The target is pyridoxamine 5'-phosphate oxidase from Streptomyces, and the binder is a 123-residue nanobody. The site is a hydrophobic patch of beta strands, bordered by an arginine and by acidic residues on nearby loops and helical turns. Every structure and binding effect described here comes from computational prediction, not from measurement.

Target sequence: MTRAPARTAQQRKHDTLHRLEHDVDVWVATAAEDGGAPQLAPLSYVWDGAVLLVAAPVTTPTGRALHDTGVARLAVGPADDVVMIEGVAVAVPPADLPEEDAEIFAGKTGFDPRELAAPHLYFLIRPQRIRSWRTREEETGECEVMRDGEWLVAG

Starting nanobody: EVQLVESGGGLVKPGGSLRLSCAASGFTVSSSVMAWFRQAPGKEREFVSAILIAGWTEYADSVKGRFTISRDNAKNSLYLQMNSLRAEDTAVYYCARKKGLLGKLGEEDFYYWGQGTLVTVSS

Predicted complex (target, then binder):
């Protein structure tokens, strides 16, 4: 396997945004309260350029943990093209999500939580830290593209 | 009926401070994306700052570190604390409410607007 050269910071940001824009699913990890095992579940999402919108049933461990803790770790894309996100979350009941946003979610993800029998909450997740890498050189070097909620490269 | 009423504008010397207020009615400020925009003479209206429903904030680069957006949920009001004012901050400042929770923070993404309050920064 021929190793690609390390990307510039600008290219890593661009590729990260491209991934977020075009993928539909994200792995969501949440901490269990009281030191129990963490939860890990795939959720469909919409990226708007700044935040992710996901939905989860209110009764699932992931839905409860997102609601109760307001934090998550996210992974989007394959394991050999890593995008890892530390995010903060806020719950939005379906009644409080504008119809326009709900239609965007349904259109992008292919399912509409408003039509499901099991009650769902939407969650807005804002990235605080993002690390992206495709090679060992990138992983051990500068893989951070966002810190403290700010992109490290302008544009 | 949704209404947004700005106040607190005025004349201030460079380096000074001013606090703008926006009283909202007809909706709950904490459930909306709220923003301040400004329009200088002869220029297009530009984004200044926004506060999202979780209290997350965004700032234009030109005001970052000098301006602070906040809200008071009990008074259903939005504020902009402006410090270290410069002549280029002279503008009419507008309070605005975004239509949805998703999307960009451009002028076209905001549906409800106040009448504006004038801030003049001059010697």
């Amino acid at each position: 396997m021929t190793r690609a050269p390390a990307r510039t910071a600008q290219q890593r940001k661009h590729d990260t945004l491209h991934r977020l824009e075009h993928d539909v699913d994200v792995w969501v990890a949440t901490a269990a309260e009281d030191g129990g095992a963490p939860q890990l579940a795939p959720l469909s999402y919409v990226w708007d350029g700044a935040v992710l919108l996901v939905a989860a049933p209110v009764t699932t461990p992931t839905g409860r943990a997102l609601h109760d803790t307001g934090v998550a770790r996210l992974a989007v894309g394959p394991a050999d093209d890593v995008v890892m996100i530390e995010g903060v979350a806020v719950a939005v009941p379906p009644a409080d999500l504008p119809e326009e946003d709900a239609e965007i979610f349904a259109g992008k993800t292919g399912f509409d939580p408003r039509e499901l029998a099991a009650p769902h909450l939407y969650f807005l997740i804002r990235p605080q830290r993002i690390r992206s890498w495709r090679t060992r050189e990138e992983e051990t070097g500068e893989c951070e593209v966002m810190r403290d909620g700010e992109w490290l490269v302008a544009g | 009926e949704v209404q947004l009423v700005e106040s607190g504008g005025g004349l201030v010397k460079p380096g000074g401070s001013l606090r703008l207020s926006c009283a909202a009615s007809g909706f709950t400020v904490s459930s909306s994306v709220m923003a301040w925009f400004r329009q200088a003479p002869g220029k297009e209206r530009e984004f200044v700052s926004a506060i999202l429903i979780a209290g997350w904030t965004e700032y234009a680069d030109s005001v970052k570190g000098r301006f602070t957006i906040s809200r008071d949920n009990a008074k259903n009001s939005l504020y902009l604390q402006m410090n270290s004012l410069r002549a280029e901050d002279t503008a009419v400042y507008y309070c605005a409410r975004k239509k949805g929770l998703l999307g960009k923070l451009g002028e076209e993404d905001f549906y409800y607007w106040g009448q504006g309050t004038l801030v003049t920064v001059s010697s």

Numbering runs sequentially along each chain, with no antibody scheme. In the nanobody's CDR2 loop, Ile53, Ala54 and Trp56 cover the strands, while Thr57 and Glu58 engage target Arg126. In CDR3, Leu101, Leu102 and Gly103 lie around target Asp48 and Asp101. Each design modifies the best so far, called the working design.

Trp56Gln: keep or toss, binding-wise?

Result: Toss; predicted binding is far worse. Binder Trp56 spreads across target Val51, Val88, Val90, Leu124, Ile125 and Arg126. With glutamine there, the nanobody has no reliable placement. A smaller, polar side chain probably cannot replace a broad ring on this mostly hydrophobic surface.

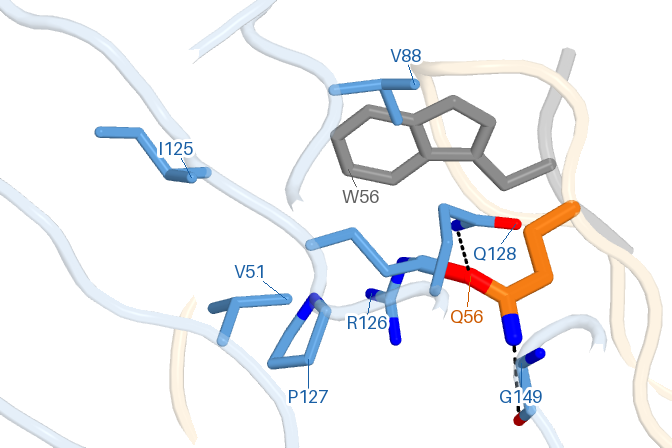
Trp56Gln near target Val51, Val88 and Arg126, with the old side chain gray, the new one orange and target residues blue. Here and below, any dashes link polar atoms that lie close in one sampled model; some don't hold up in repeat predictions, and the text doesn't count them.

Is the Trp56Leu/Thr57Trp/Leu102His variant worth pursuing for binding?

Result: No, it is predicted to bind far worse. The substitutions remove the broad ring, enlarge a residue whose backbone hydrogen-bonds to target Arg126, and replace a leucine resting against target Asp48, Leu53 and Asp101. The new complex is too uncertain to read, and no single substitution can be blamed.

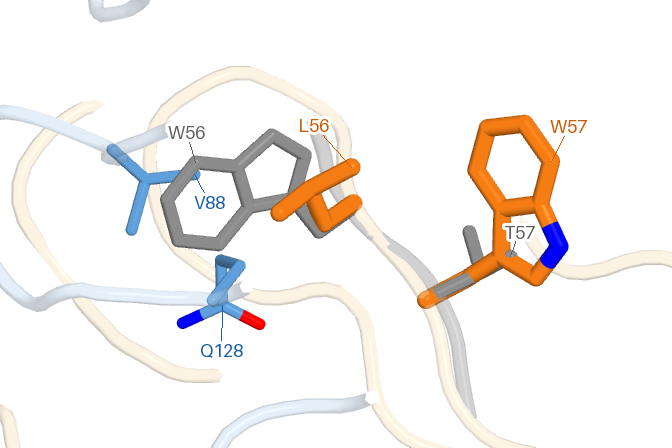
Trp56Leu and Thr57Trp near target Val88 and Gln128, with the old binder overlaid on the new pose.

Does Gly100Asp/Leu101Phe/Gly103Pro weaken or strengthen binding?

Result: It greatly weakens predicted binding, and no dependable pose emerges. The new aspartate may be repelled by target Asp101, while proline could disrupt the backbone hydrogen bond from binder Gly103 to target Asp48. Phenylalanine replaces a leucine that touches target Val92, Pro98 and Leu124, but these effects cannot be separated.

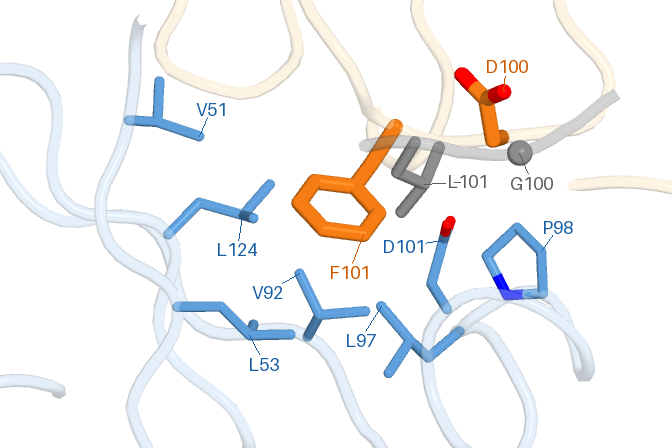
Leu101Phe and Gly100Asp with target Val92, Pro98, Asp101 and Leu124.

Is it fair to say that Trp56His outperforms the working design?

Result: No, its predicted binding falls far short. Histidine keeps an aromatic ring, yet the nanobody no longer settles convincingly on the target. Aromaticity alone seems insufficient, and the strands probably call for tryptophan's larger, more hydrophobic face.

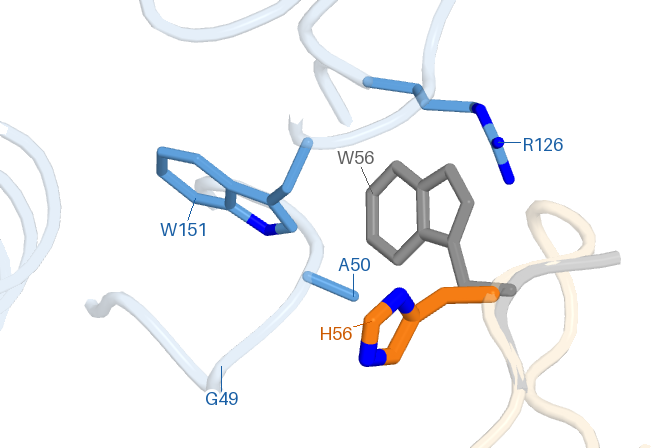
Trp56His near target Ala50, Arg126 and Trp151, with the old binder overlaid on the new pose.

A basic question: what does Gly100Asn do to affinity?

Result: It raises predicted affinity and joins the working design. Glycine only grazes target Pro98 and Asp101, whereas asparagine rests against both and hydrogen-bonds to the aspartate. The backbone of binder Leu102 gains a hydrogen bond to that aspartate too. A neutral amide likely suits this acidic edge because it can donate a hydrogen bond without adding negative charge.

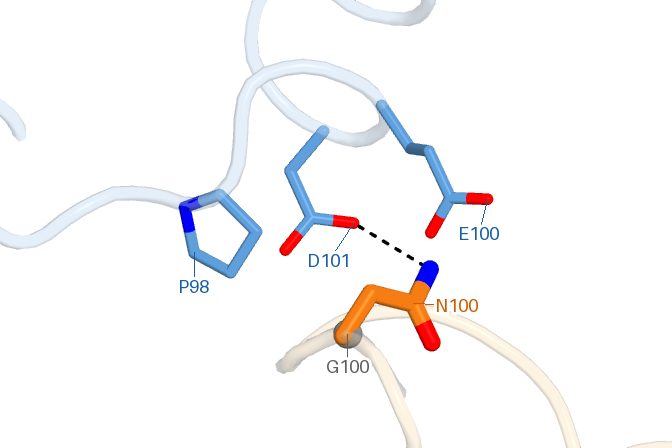
Gly100Asn beside target Pro98, Glu100 and Asp101.

Ala54Leu/Lys98Arg/Asn100Gly: keep or toss?

Result: Toss; modelled binding worsens sharply. The design gives up the asparagine's bond to target Asp101 and puts a bulkier residue where binder Ala54 meets target Val90, possibly crowding it. Binder Lys98 has no consistent contact to lose. The resulting pose is unreliable, and each substitution's share is unknown.

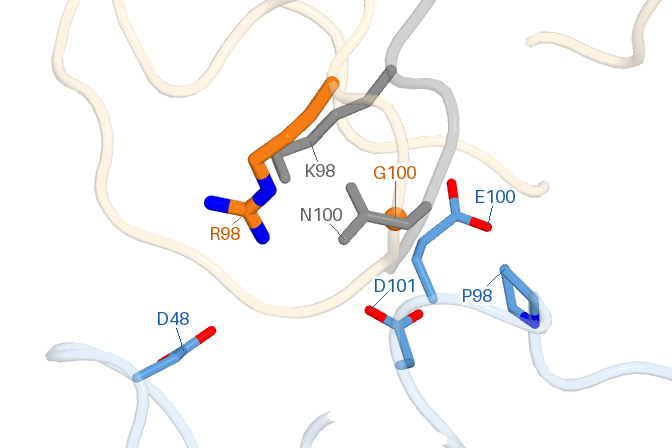
Asn100Gly and Lys98Arg with target Asp48, Pro98, Glu100 and Asp101.

Is the Ala54Gly variant worth pursuing?

Result: Yes, it is predicted to bind better and is carried forward. Removing the methyl group leaves only a glancing contact with target Val90, and the salt bridge from binder Lys64, in the framework, to target Glu150 disappears. These losses do not explain the gain. Glycine might let CDR2 adopt a more comfortable backbone shape.

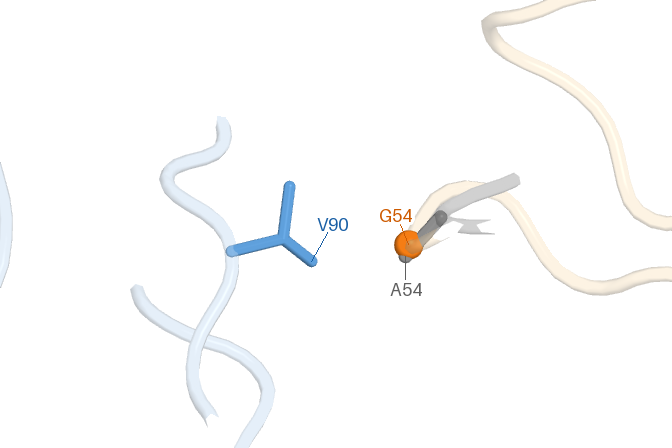
Ala54Gly beside target Val90.

Does Asn100Gly, on its own, weaken or strengthen binding?

Result: It weakens predicted binding by a wide margin. Glycine merely brushes target Pro98 and Asp101, and the side-chain hydrogen bond is gone. Binder Trp56 also loses touch with target Leu124, which suggests that the asparagine helps seat the nanobody beyond its own loop.

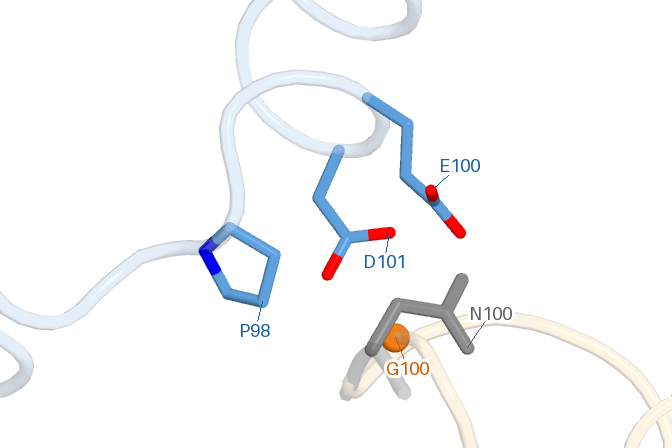
Asn100Gly beside target Pro98, Glu100 and Asp101.

Would Leu52His outperform the working design in binding the target?

Result: No, predicted performance is about on par, so leucine stays. Binder Leu52 only skims target Arg126, and histidine makes no lasting contact. The salt bridge between binder Glu58 and that arginine also drops out, apparently at little cost.

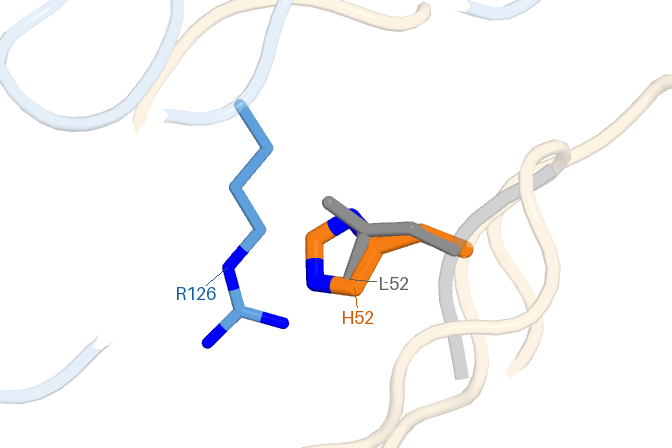
Leu52His near target Arg126.

What does Asn100Phe/Leu101Ile/Leu102His do to affinity?

Result: It reduces predicted affinity severely. All of the original CDR3 residues here engage target Asp101, and their replacements yield no trustworthy pose. Phenylalanine cannot make the amide's hydrogen bond, isoleucine branches closer to the backbone, and histidine is more polar than leucine. Any of these could contribute.

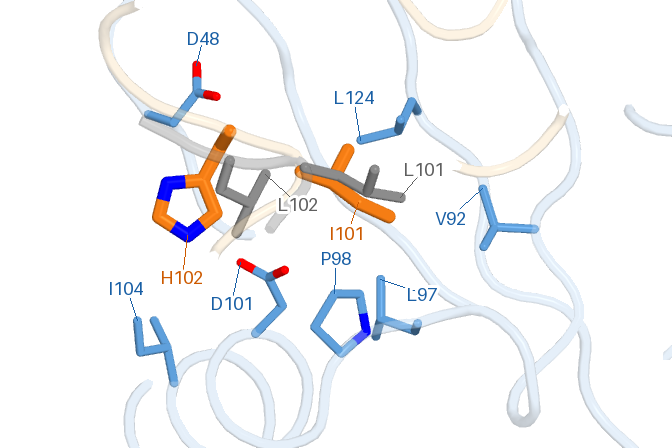
Leu101Ile and Leu102His with target Asp48, Pro98, Asp101 and Leu124.

Leu102Glu: keep or toss, binding-wise?

Result: Toss; computed binding is far worse. Binder Leu102 lies against target Leu53 and the acidic Asp48 and Asp101. With glutamate, the nanobody cannot be placed with confidence, plausibly because a negative charge between those aspartates is repelled by both.

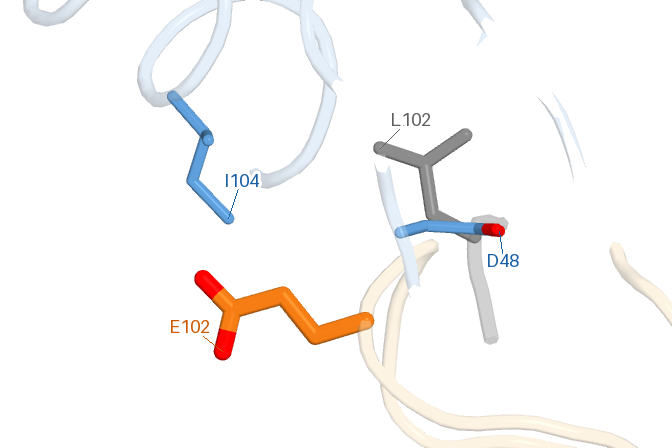
Leu102Glu near target Asp48 and Ile104, with the old binder overlaid on the new pose.

Is Gly103Asn worth pursuing for binding?

Result: No, it is expected to bind far worse. Binder Gly103 hydrogen-bonds to target Asp48 through its backbone, and the asparagine variant has no well-defined bound arrangement. That close approach may leave no room for a side chain, or may need backbone angles that favor glycine. Either would also fit the earlier design containing proline here.

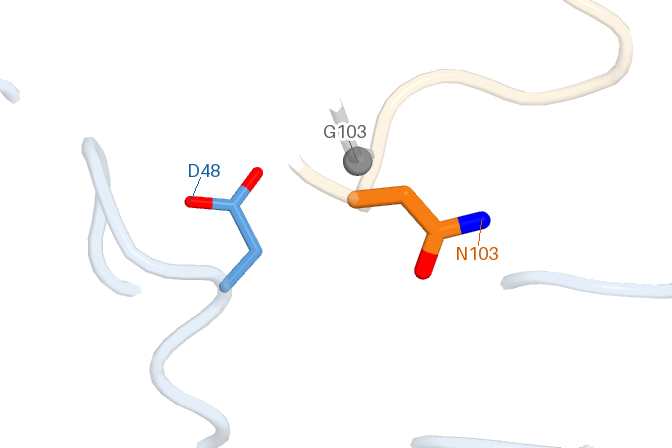
Gly103Asn beside target Asp48.

Does Glu58Arg weaken or strengthen binding to the target?

Result: It weakens predicted binding. Binder Glu58 forms a salt bridge with target Arg126, although it also sits near the like-charged target Glu150. Arginine replaces that bridge with neighboring positive charges. Since Leu52His loses the bridge with little effect, the new repulsion may matter more than the missing attraction.

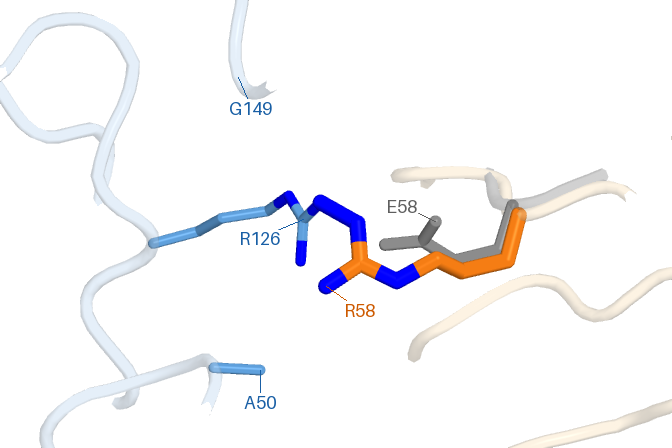
Glu58Arg with target Ala50, Arg126 and Gly149.

Is it fair to say that Ile53Val/Leu101Trp/Leu105Phe outperforms the working design?

Result: Yes, it is predicted to bind better and becomes the working design. Binder Trp101 keeps leucine's contacts with target Pro98 and Leu124 and its backbone bond to target Asp101, while also reaching target Val92, Asp96 and Leu97. Binder Val53 gives up isoleucine's contacts with target Val90 and Leu124, and binder position 105 has no persistent contact before or after.

Elsewhere, binder Thr57 regains its backbone bond to target Arg126, and binder Lys64 its bridge to target Glu150. Binder Asn100 trades target Pro98 for Glu100, and binder Leu102 loses target Leu53. The tryptophan's wider coverage is a plausible source of the gain, but this design does not isolate it.

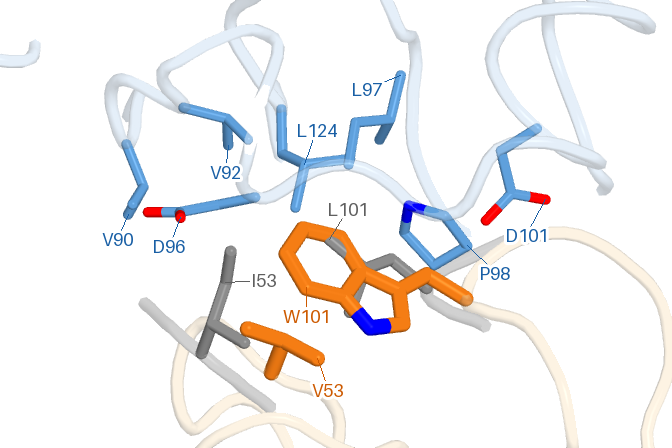
Leu101Trp and Ile53Val with target Val90, Val92, Leu97, Pro98 and Leu124.

A simple question: what does Trp101Phe do to affinity?

Result: It leaves predicted affinity about the same, and tryptophan stays. Phenylalanine retains target Leu97, Pro98 and the backbone bond to target Asp101, but no longer reaches target Val92, Asp96 or Leu124. Binder Asn100 recovers target Pro98 and binder Leu102 recovers target Leu53, perhaps compensating. This hints that phenylalanine is not the main problem in Gly100Asp/Leu101Phe/Gly103Pro, though the surrounding sequence differs.

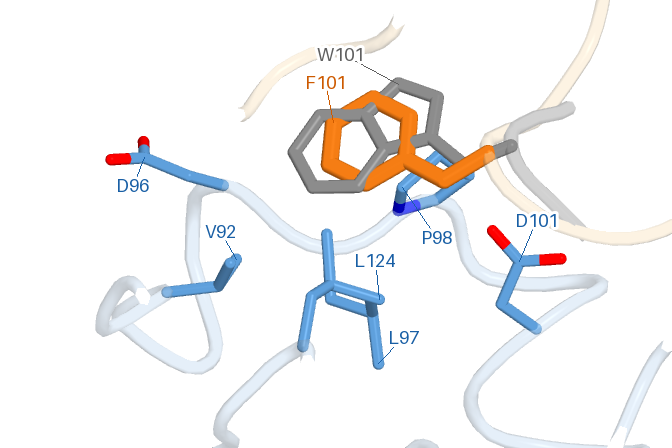
Trp101Phe with target Val92, Leu97, Pro98 and Leu124.

Thr57Arg: keep or toss?

Result: Either; predicted binding is essentially unchanged, and the working design retains threonine. Both residues hydrogen-bond to target Arg126 through the backbone, which probably explains why swapping these side chains matters so little.

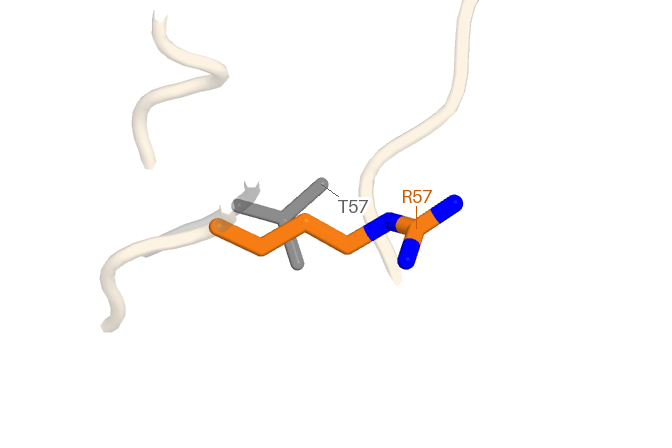
Thr57Arg, with no target residue close enough to be drawn.

The best design overall is Ile53Val/Ala54Gly/Gly100Asn/Leu101Trp/Leu105Phe. It has a confidently modelled interface and is predicted to bind far better than the starting nanobody.

Final sequence: EVQLVESGGGLVKPGGSLRLSCAASGFTVSSSVMAWFRQAPGKEREFVSAILVGGWTEYADSVKGRFTISRDNAKNSLYLQMNSLRAEDTAVYYCARKKNWLGKFGEEDFYYWGQGTLVTVSS

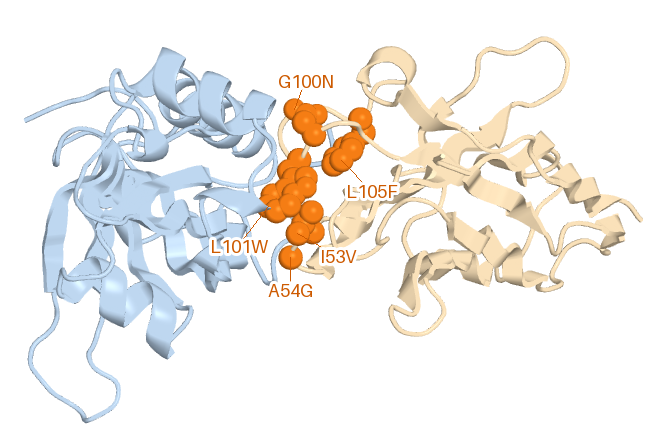
The final complex, with the target pale blue, the binder pale orange and side chains that differ from the start shown as orange spheres.

Against this target, the predictions favor broad rings on the hydrophobic patch and hydrogen bonds along its charged rim. In CDR2, that means Trp56 over target Val51, Val88, Val90 and Leu124, glycine at binder position 54, and Glu58 facing target Arg126. In CDR3, they favor the neutral donor Asn100 beside target Asp101, tryptophan or phenylalanine at binder position 101, an uncharged leucine at 102, and Gly103 with its backbone against target Asp48.

Binder positions 52 and 57 tolerate the single substitutions tried. The predictions argue against a smaller, polar residue at binder position 56, a positive charge at 58, losing the amide at 100, a negative charge at 102, and adding a side chain at 103.